# Designing a minibinder for ribosomal protein uL11A

Our target is large ribosomal subunit protein uL11A.

Target sequence: MPPKFDPNEVKYLYLRAVGGEVGASAALAPKIGPLGLSPKKVGEDIAKATKEFKGIKVTVQLKIQNRQAAASVVPSASSLVITALKEPPRDRKKDKNVKHSGNIQLDEIIEIARQMRDKSFGRTLASVTKEILGTAQSVGCRVDFKNPHDIIEGINAGEIEIPEN

Starting binder: DQERQQRMLALIDRAEMEGLRLFNENPNATKEEFQAVVNKYKALIRAEIRSKEDYDFLEMLYEVAEDIAEKFGVKGFNPEQ

Modelled complex:
């Protein structure tokens, strides 16, 4: 009888990696070597796929089919919020408070919401923005130097407007 | 089942948020209090495990917990306890 396993079958593997770094973790080789994949090649693909998250641990999905692996980032609300807290502002010469690591601008929260928005379910950008503000509340940071809960209340009351897009 | 995997990823995210909140809101939070948070999500993820590959999600939870413990200087923390 033919083998029960099908190399055309899609397999998903998940791991954490430091964005942009080319390096085989000790855990990578045992997981992919038996599947006939090169840890060096997969590690290079992971580094390429995570380039935008340089220096920050992110979750990576490996889609494995036909002895090939496609690496992609699985963004989460918490990782995107934490990433925003760690990156210095680009206009550092105008902002003397660059060390205020516990604060994110509301515009940055809205941009995270754009990245996380599920187009297939018709959710408004305001609704997703409030979810990301809830994540910021749990992390313990400020948004526009306010408690994120206060901003959520402002959105609910119509006092703070969130773009449709 | 992609839906089950997405639930386990969401549990890992929630564990990270709850662990960070614990230490941010309680500077004197103990290793035991943090272990209780990790054990809660360990149990929830274990309930979703159906295959050998699903154990990767427990490994990911342990990595997140170790990173939080390191960030807040929690010594001798072992998430697999």
């Amino acid at each position: 009888m033919p083998p029960k396993f099908d190399p055309n079958e899609v397999k998903y593997l998940y791991l954490r990696a430091v964005g942009g770094e080319v390096g085989a973790s000790a855990a990578l080789a045992p997981k992919i070597g038996p599947l006939g994949l090169s840890p060096k090649k997969v590690g290079e693909d992971i580094a390429k796929a995570t380039k935008e998250f340089k220096g920050i641990k992110v979750t990576v999905q490996l889609k494995i089919q036909n002895r090939q692996a496609a690496a992609s980032v699985v963004p989460s609300a918490s990782s995107l919020v934490i990433t925003a807290l760690k990156e210095p502002p680009r206009d550092r010469k105008k902002d003397k408070n660059v060390k205020h690591s516990g604060n994110i601008q509301l515009d940055e929260i809205i941009e995270i919401a754009r990245q996380m928005r599920d187009k297939s379910f018709g959710r408004t950008l305001a609704s997703v923005t409030k979810e990301i503000l809830g994540t910021a509340q749990s992390v313990g940071c400020r948004v526009d130097f306010k408690n994120p809960h206060d901003i959520i209340e402002g959105i609910n009351a119509g006092e703070i407007e969130i773009p449709e897009n | 089942d992609q839906e089950r995997q997405q639930r386990m990823l969401a549990l890992i995210d929630r564990a990270e948020m709850e662990g960070l909140r614990l230490f941010n809101e309680n500077p004197n939070a103990t290793k035991e209090e943090f272990q209780a948070v990790v054990n809660k999500y360990k149990a929830l993820i274990r309930a979703e495990i159906r295959s050998k590959e699903d154990y990767d999600f427990l490994e990911m939870l342990y990595e997140v917990a170790e990173d939080i413990a390191e960030k807040f200087g929690v010594k001798g923390f072992n998430p697999e306890q």

Every structure and binding outcome we discuss is computed, and none has been measured.

## 1. D13M, M60Q and D67Q

Per the model, binding after D13M, M60Q and D67Q falls far below the starting design, our first baseline. In that baseline, binder M60 in helix 3 rests on target Y14, R16 and T59, binder D67 forms a salt bridge with target K57, and binder D13 grazes target S76. Losing a hydrophobic side chain and a charge pair could be costly, but the mutant has no reliable pose, so we cannot trace the cause.

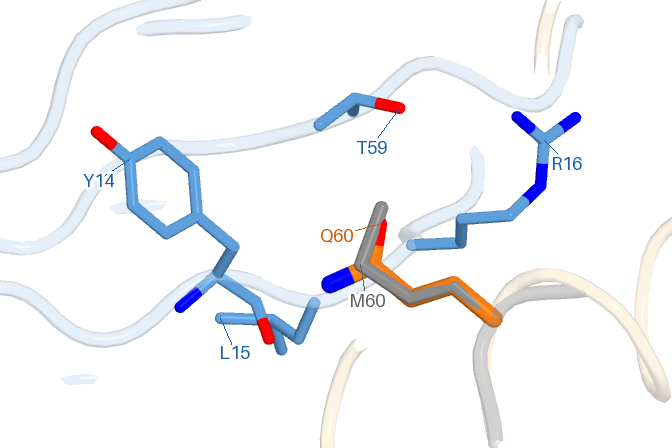
M60Q, laid onto the earlier pose, is shown with target Y14, L15, R16 and T59, with the old side chain gray, the new one orange and the target blue. Only one of the repeated predictions is pictured each time, with dashes for its possible hydrogen bonds; only those that persist from model to model count as bonds in the text.

## 2. Q2M, L20V and D67W

With Q2M, L20V and D67W, predicted binding appears diminished. Binder M2 gives up the glutamine's contact with target Y12, and V20, like the leucine, only brushes target S138. Binder W67 still lies against target K57, but tryptophan cannot form a salt bridge. That may matter, though the edits are not separated.

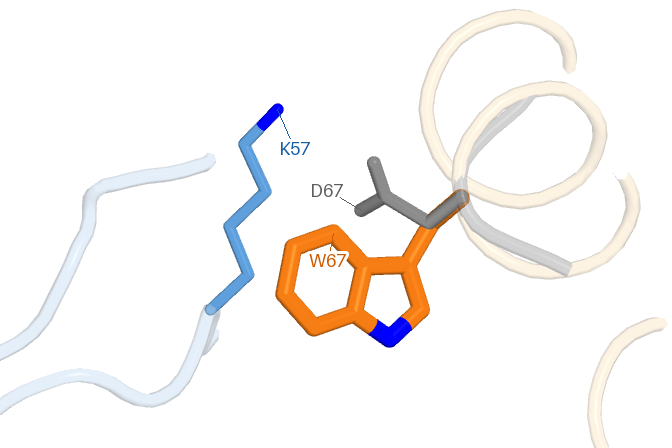
D67W is shown with target K57, the old binder laid onto the new pose.

## 3. E63D

Predicted affinity following E63D stays about level. Binder E63 in helix 3 leans on target R16, while the shorter aspartate forms salt bridges with both target R16 and K57. Exposed charge pairs compete with water, which may be why these add so little. We keep the baseline.

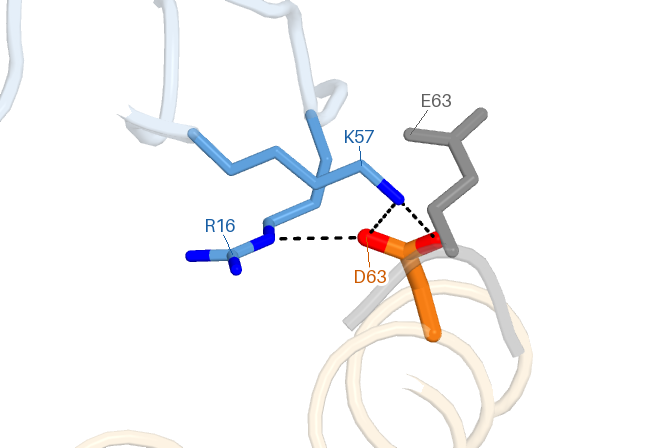
E63D is shown with target R16 and K57.

## 4. N24A

Per the model, binding after N24A moves upward, and this mutant becomes the baseline. Binder N24 in helix 1 has no lasting target contact, whereas A24 hydrogen-bonds through its backbone to target H149. Binder D13 gains a hydrogen bond to the backbone of target A77, and binder L20 settles on target T135, although helix 3 loses contacts with target K11 and K31. Alanine is small and favors helices, so it plausibly lets helix 1 seat better.

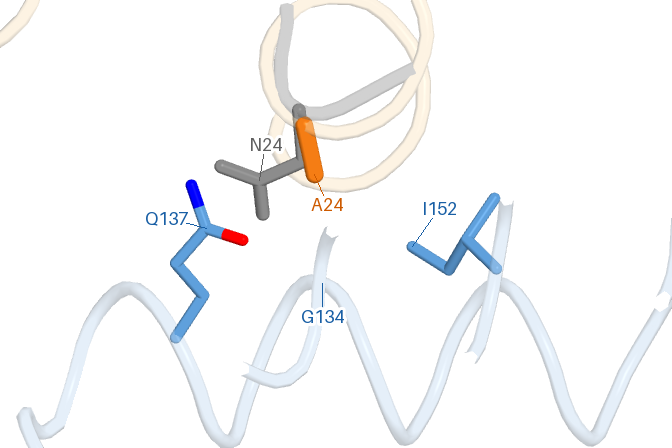
N24A is shown with target G134, Q137 and I152, the old binder laid onto the new pose.

## 5. M17D, A24P and E25V

With M17D, A24P and E25V, predicted binding appears greatly diminished. Binder M17 nestles against target A77, M116 and E131, while aspartate merely grazes target T135. Binder P24 loses the bond to target H149, and V25 loses the glutamate's packing on target I152 and hydrogen bond to target N156. A charge in a partly greasy site, a helix-disrupting proline and a lost polar partner could each contribute.

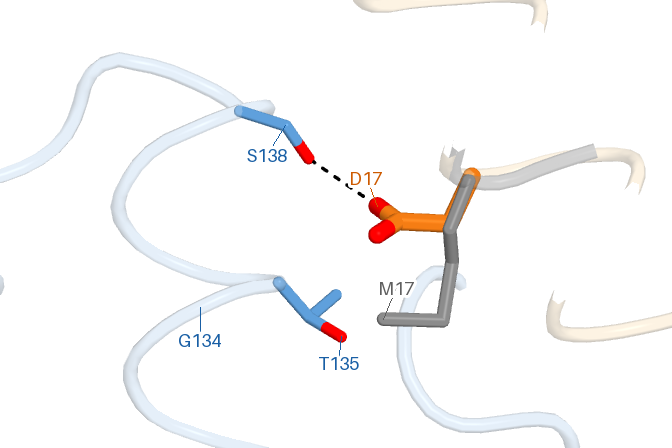
M17D is shown with target G134, T135 and S138, the old binder laid onto the new pose.

## 6. I12L, V64I and F72Y

Predicted affinity following I12L, V64I and F72Y increases, and all three edits enter the baseline. Binder I64 sits on target R16, as valine did, with one more carbon to offer the arginine's aliphatic stem. Binder Y72 just reaches target Q137, and position 12 stays off the target. Elsewhere, binder L9 gains target V74, while binder Q6 loses a hydrogen bond to target Y14 and M60 leaves target T59. A subtly better fit seems plausible, but no single edit can take the credit.

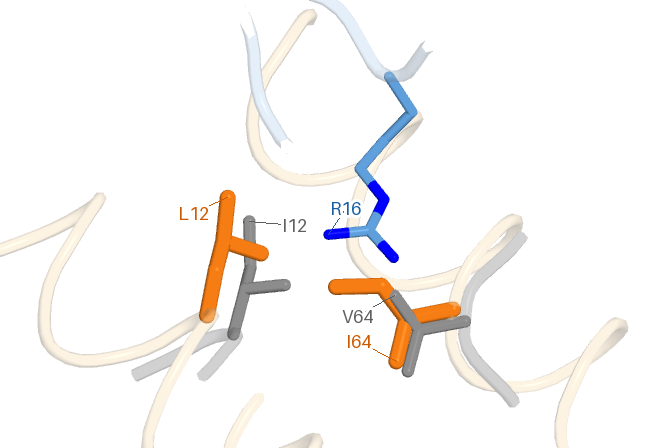
V64I and I12L are shown with target R16.

## 7. Q2R, E33Q and E53D

Per the model, binding after Q2R, E33Q and E53D barely moves. Binder R2 packs against and hydrogen-bonds to target Y12, which glutamine only skims. Binder D53 preserves the salt bridge to target K11, and position 33 in helix 2 has no regular target partner. The added contacts bring no evident gain, so the baseline stands.

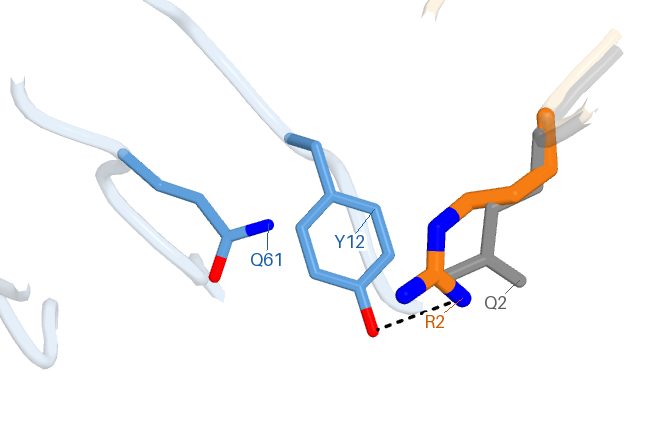
Q2R is shown with target Y12 and Q61.

## 8. L9H, L20E and D56K

With L9H, L20E and D56K, predicted binding appears sharply reduced. Binder H9 keeps target Y14 but loses V74, and binder E20 abandons the leucine's place on target G134 and S138. Binder K56 replaces the acid paired with target K31 by a like charge. The pose shifts, binder M17 leaves target M116, and binder R21 loses its hydrogen bonds to target S127. Poorer packing and reversed charge probably share the blame.

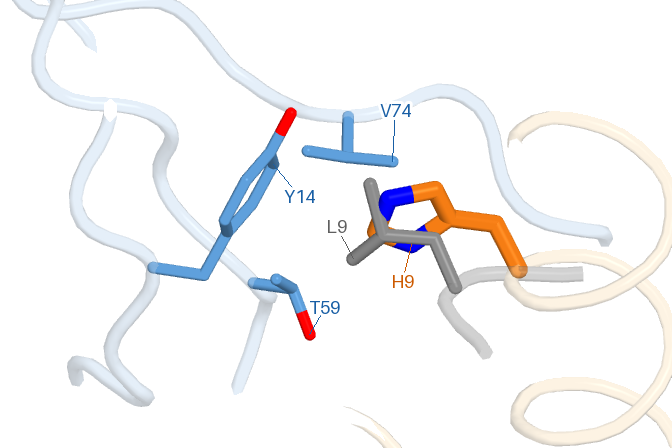
L9H is shown with target Y14, T59 and V74.

## 9. Q2H, Q6Y and E80K

Predicted affinity following Q2H, Q6Y and E80K is roughly maintained, and the baseline stays. Binder H2 rests on target Y12, Y6 only brushes target Y14 and Q61, and position 80, in a loop, remains off the target. These look like peripheral sites where new rings or charges count for little.

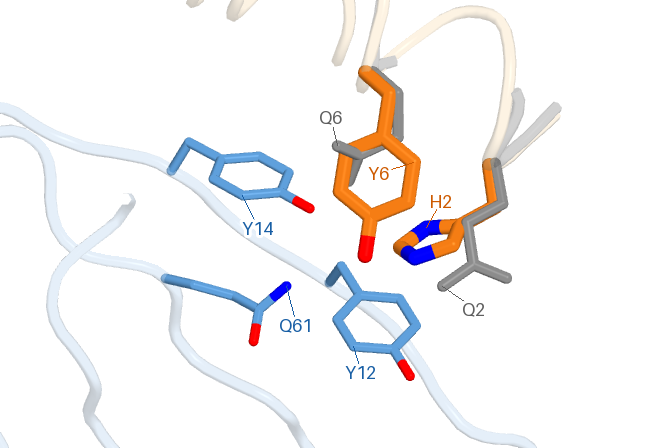
Q2H and Q6Y are shown with target Y12, Y14 and Q61.

## 10. Q2R

Per the model, binding after Q2R alone moves neither up nor down to any clear degree. Arginine again makes fuller contact with target Y12 than glutamine does. The first turn of a helix often frays, which may make this contact worth little. We leave the edit behind.

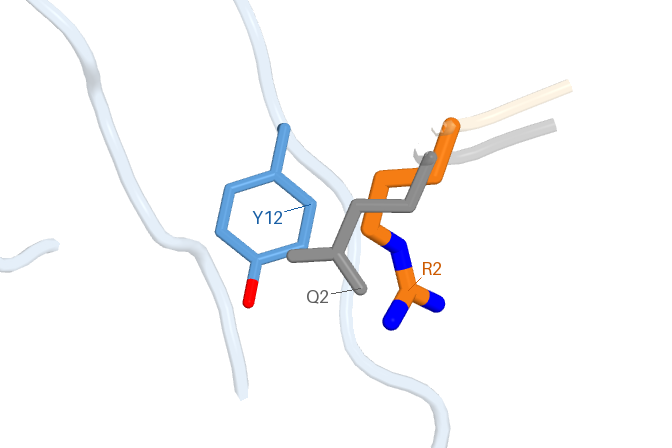
Q2R is shown with target Y12.

## 11. Q2D, R21K and M60F

With Q2D, R21K and M60F, predicted binding appears largely unaffected, so the baseline holds. Binder D2 loses touch with target Y12. Binder K21 keeps the arginine's packing on target K130 and E131 and a hydrogen bond to target S127, though not the bond to its backbone. Binder F60 covers target Y14, L15 and R16, just as methionine does. Preserving the side chains' character at 21 and 60 seems sufficient, even as binder E16 loses its salt bridge to target R16.

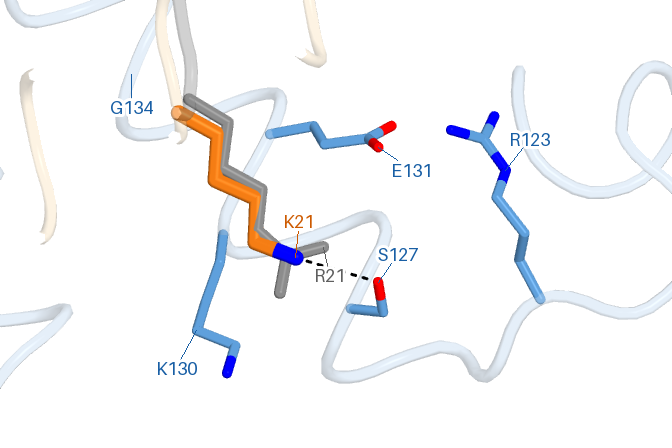
R21K is shown with target R123, S127, K130, E131 and G134.

## 12. A24N, I64V and A65G

Predicted affinity following A24N, I64V and A65G decreases. Binder N24 loses the bond to target H149 and only skims target S138, while binder M17 leaves target M116. Binder V64 still meets target R16. Position 65 has no lasting target contact, but glycine may loosen helix 3. The drop fits mutant 4 in reverse, although the other edits may contribute.

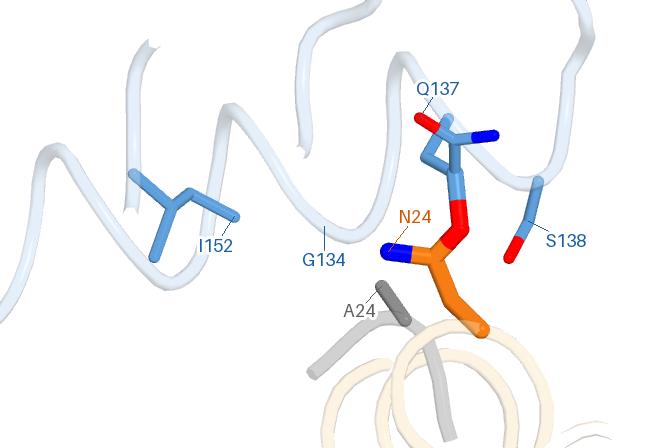
A24N is shown with target G134, Q137, S138 and I152.

## 13. E16M, E18Q and E53N

Per the model, binding after E16M, E18Q and E53N stays near the baseline, which we retain. Binder positions 16 and 53 trade their salt bridges with target R16 and K11 for glancing contacts. Binder Q18 removes a negative charge near target E131. Either these charges matter little, or relief from repulsion offsets the lost pairs.

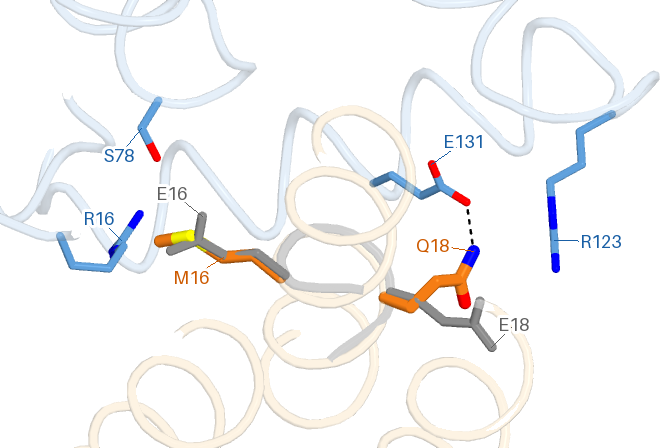
E16M and E18Q are shown with target R16, S78, R123 and E131.

## 14. Q2H, A24Q and M60L

With Q2H, A24Q and M60L, predicted binding appears weakened. Binder H2 lies on target Y12, and L60 keeps the methionine's partners. Binder Q24 swaps the bond to target H149 for one to the backbone of target G134 and packs against target Q137. Meanwhile, binder M17 and L20 lose target M116 and S138, respectively. The longer side chain at 24 may be propping helix 1 out of place.

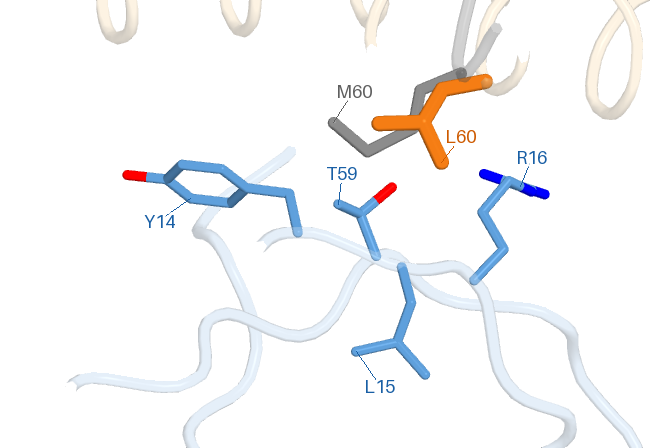
M60L is shown with target Y14, L15, R16 and T59.

## 15. I64Y

Predicted affinity following I64Y decreases steeply. Tyrosine still lies against target R16, but binder E63 loses that arginine and binder L9 loses target V74. This single edit suggests that a site suited to isoleucine cannot take a bulky ring without disturbing the surrounding fit.

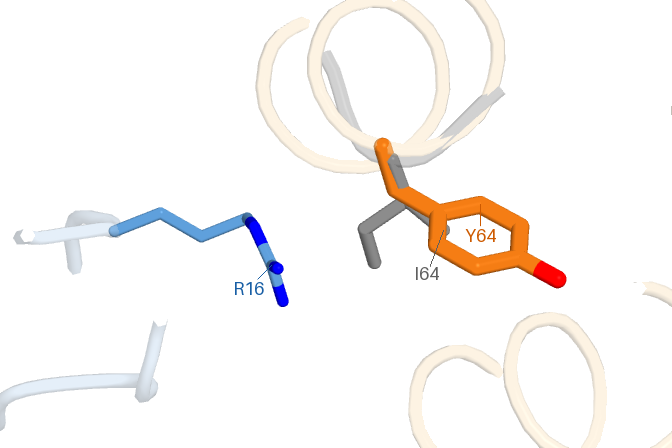
I64Y is shown with target R16.

## 16. L9R, E16D and I64S

Per the model, binding after L9R, E16D and I64S moves far downward. Binder R9 keeps target Y14 and V74 and even adds a hydrogen bond to Y14, while binder D16 retains the salt bridge to target R16. Binder S64, however, hardly reaches that arginine. The contacts alone explain little of so large a drop, but we may be seeing the cost of two hydrophobic side chains turning polar.

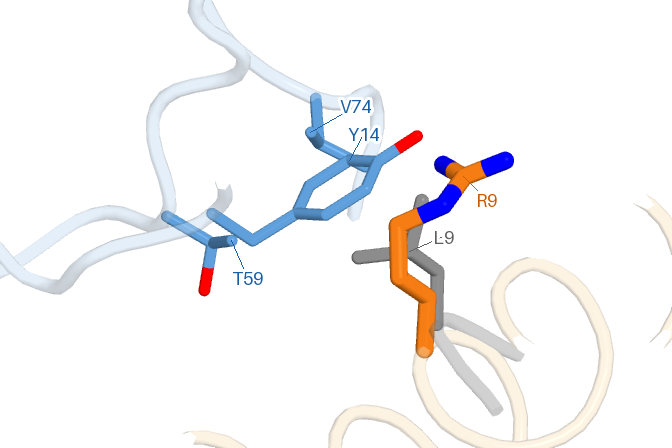
L9R is shown with target Y14, T59 and V74.

## 17. M60L

With M60L alone, predicted binding appears essentially unchanged, and we keep methionine. Leucine covers the same target residues, Y14, L15 and R16, so this strand surface seems to accept several hydrophobic shapes. Since Q2H also appeared in a neutral mutant, A24Q becomes the likeliest cause of the loss in mutant 14.

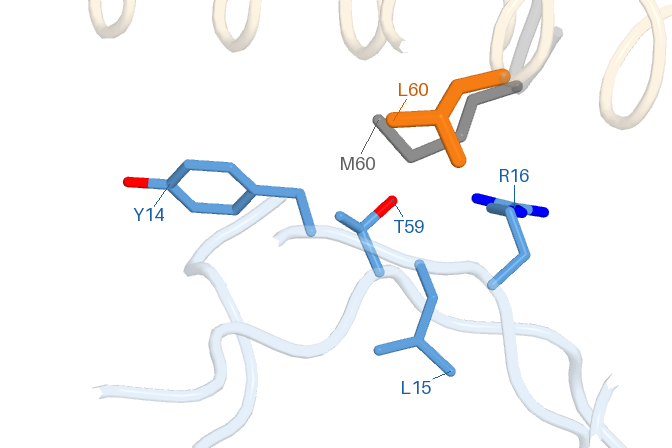
M60L is shown with target Y14, L15, R16 and T59.

## 18. N28G

Predicted affinity following N28G is about the same, and the baseline remains. Neither side of this swap gives binder position 28 a lasting target contact, and a loop can often accommodate glycine.

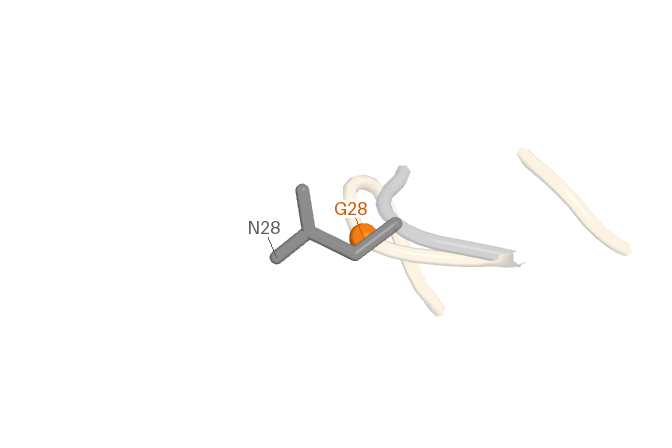
N28G is shown with no target residue close enough to draw.

## What this target wants

Our best design is mutant 6, carrying N24A, I12L, V64I and F72Y. Its predicted binding is far better than the start's, with a confidently modelled interface.

Final binder: DQERQQRMLALLDRAEMEGLRLFAENPNATKEEFQAVVNKYKALIRAEIRSKEDYDFLEMLYEIAEDIAEKYGVKGFNPEQ

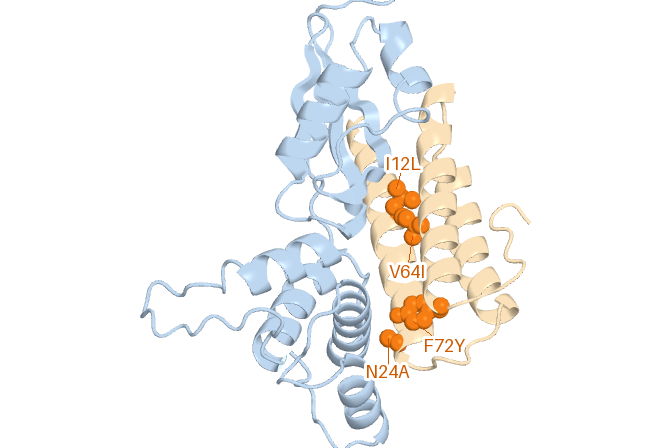
The final complex shows the target in pale blue and the binder in pale orange, with side chains that differ from the start as orange spheres.

Against the target's helices, the predictions favor a closely seated helix 1. The clearest preference is for alanine at binder 24, whose backbone bonds to target H149. Grouped edits also support hydrophobic M17 against target A77 and M116, L20 against target G134 and S138, a long basic residue at binder 21 by target S127 and E131, and binder E25 reaching target K130 and N156.

Against the target's strands, they favor hydrophobic side chains: leucine at binder 9 on target Y14 and V74, methionine, leucine or phenylalanine at 60, and a compact residue such as isoleucine at 64 on target R16. Binder D56 and D67, facing target K31 and K57, seem worth keeping, though neither was tested alone.

The predictions argue against tyrosine at binder 64 and, less directly, against amides or proline at 24 and polar replacements at 9, 17, 20, 60 and 64. Extra contacts at binder 2 and extra salt bridges at 63 bring no clear predicted benefit.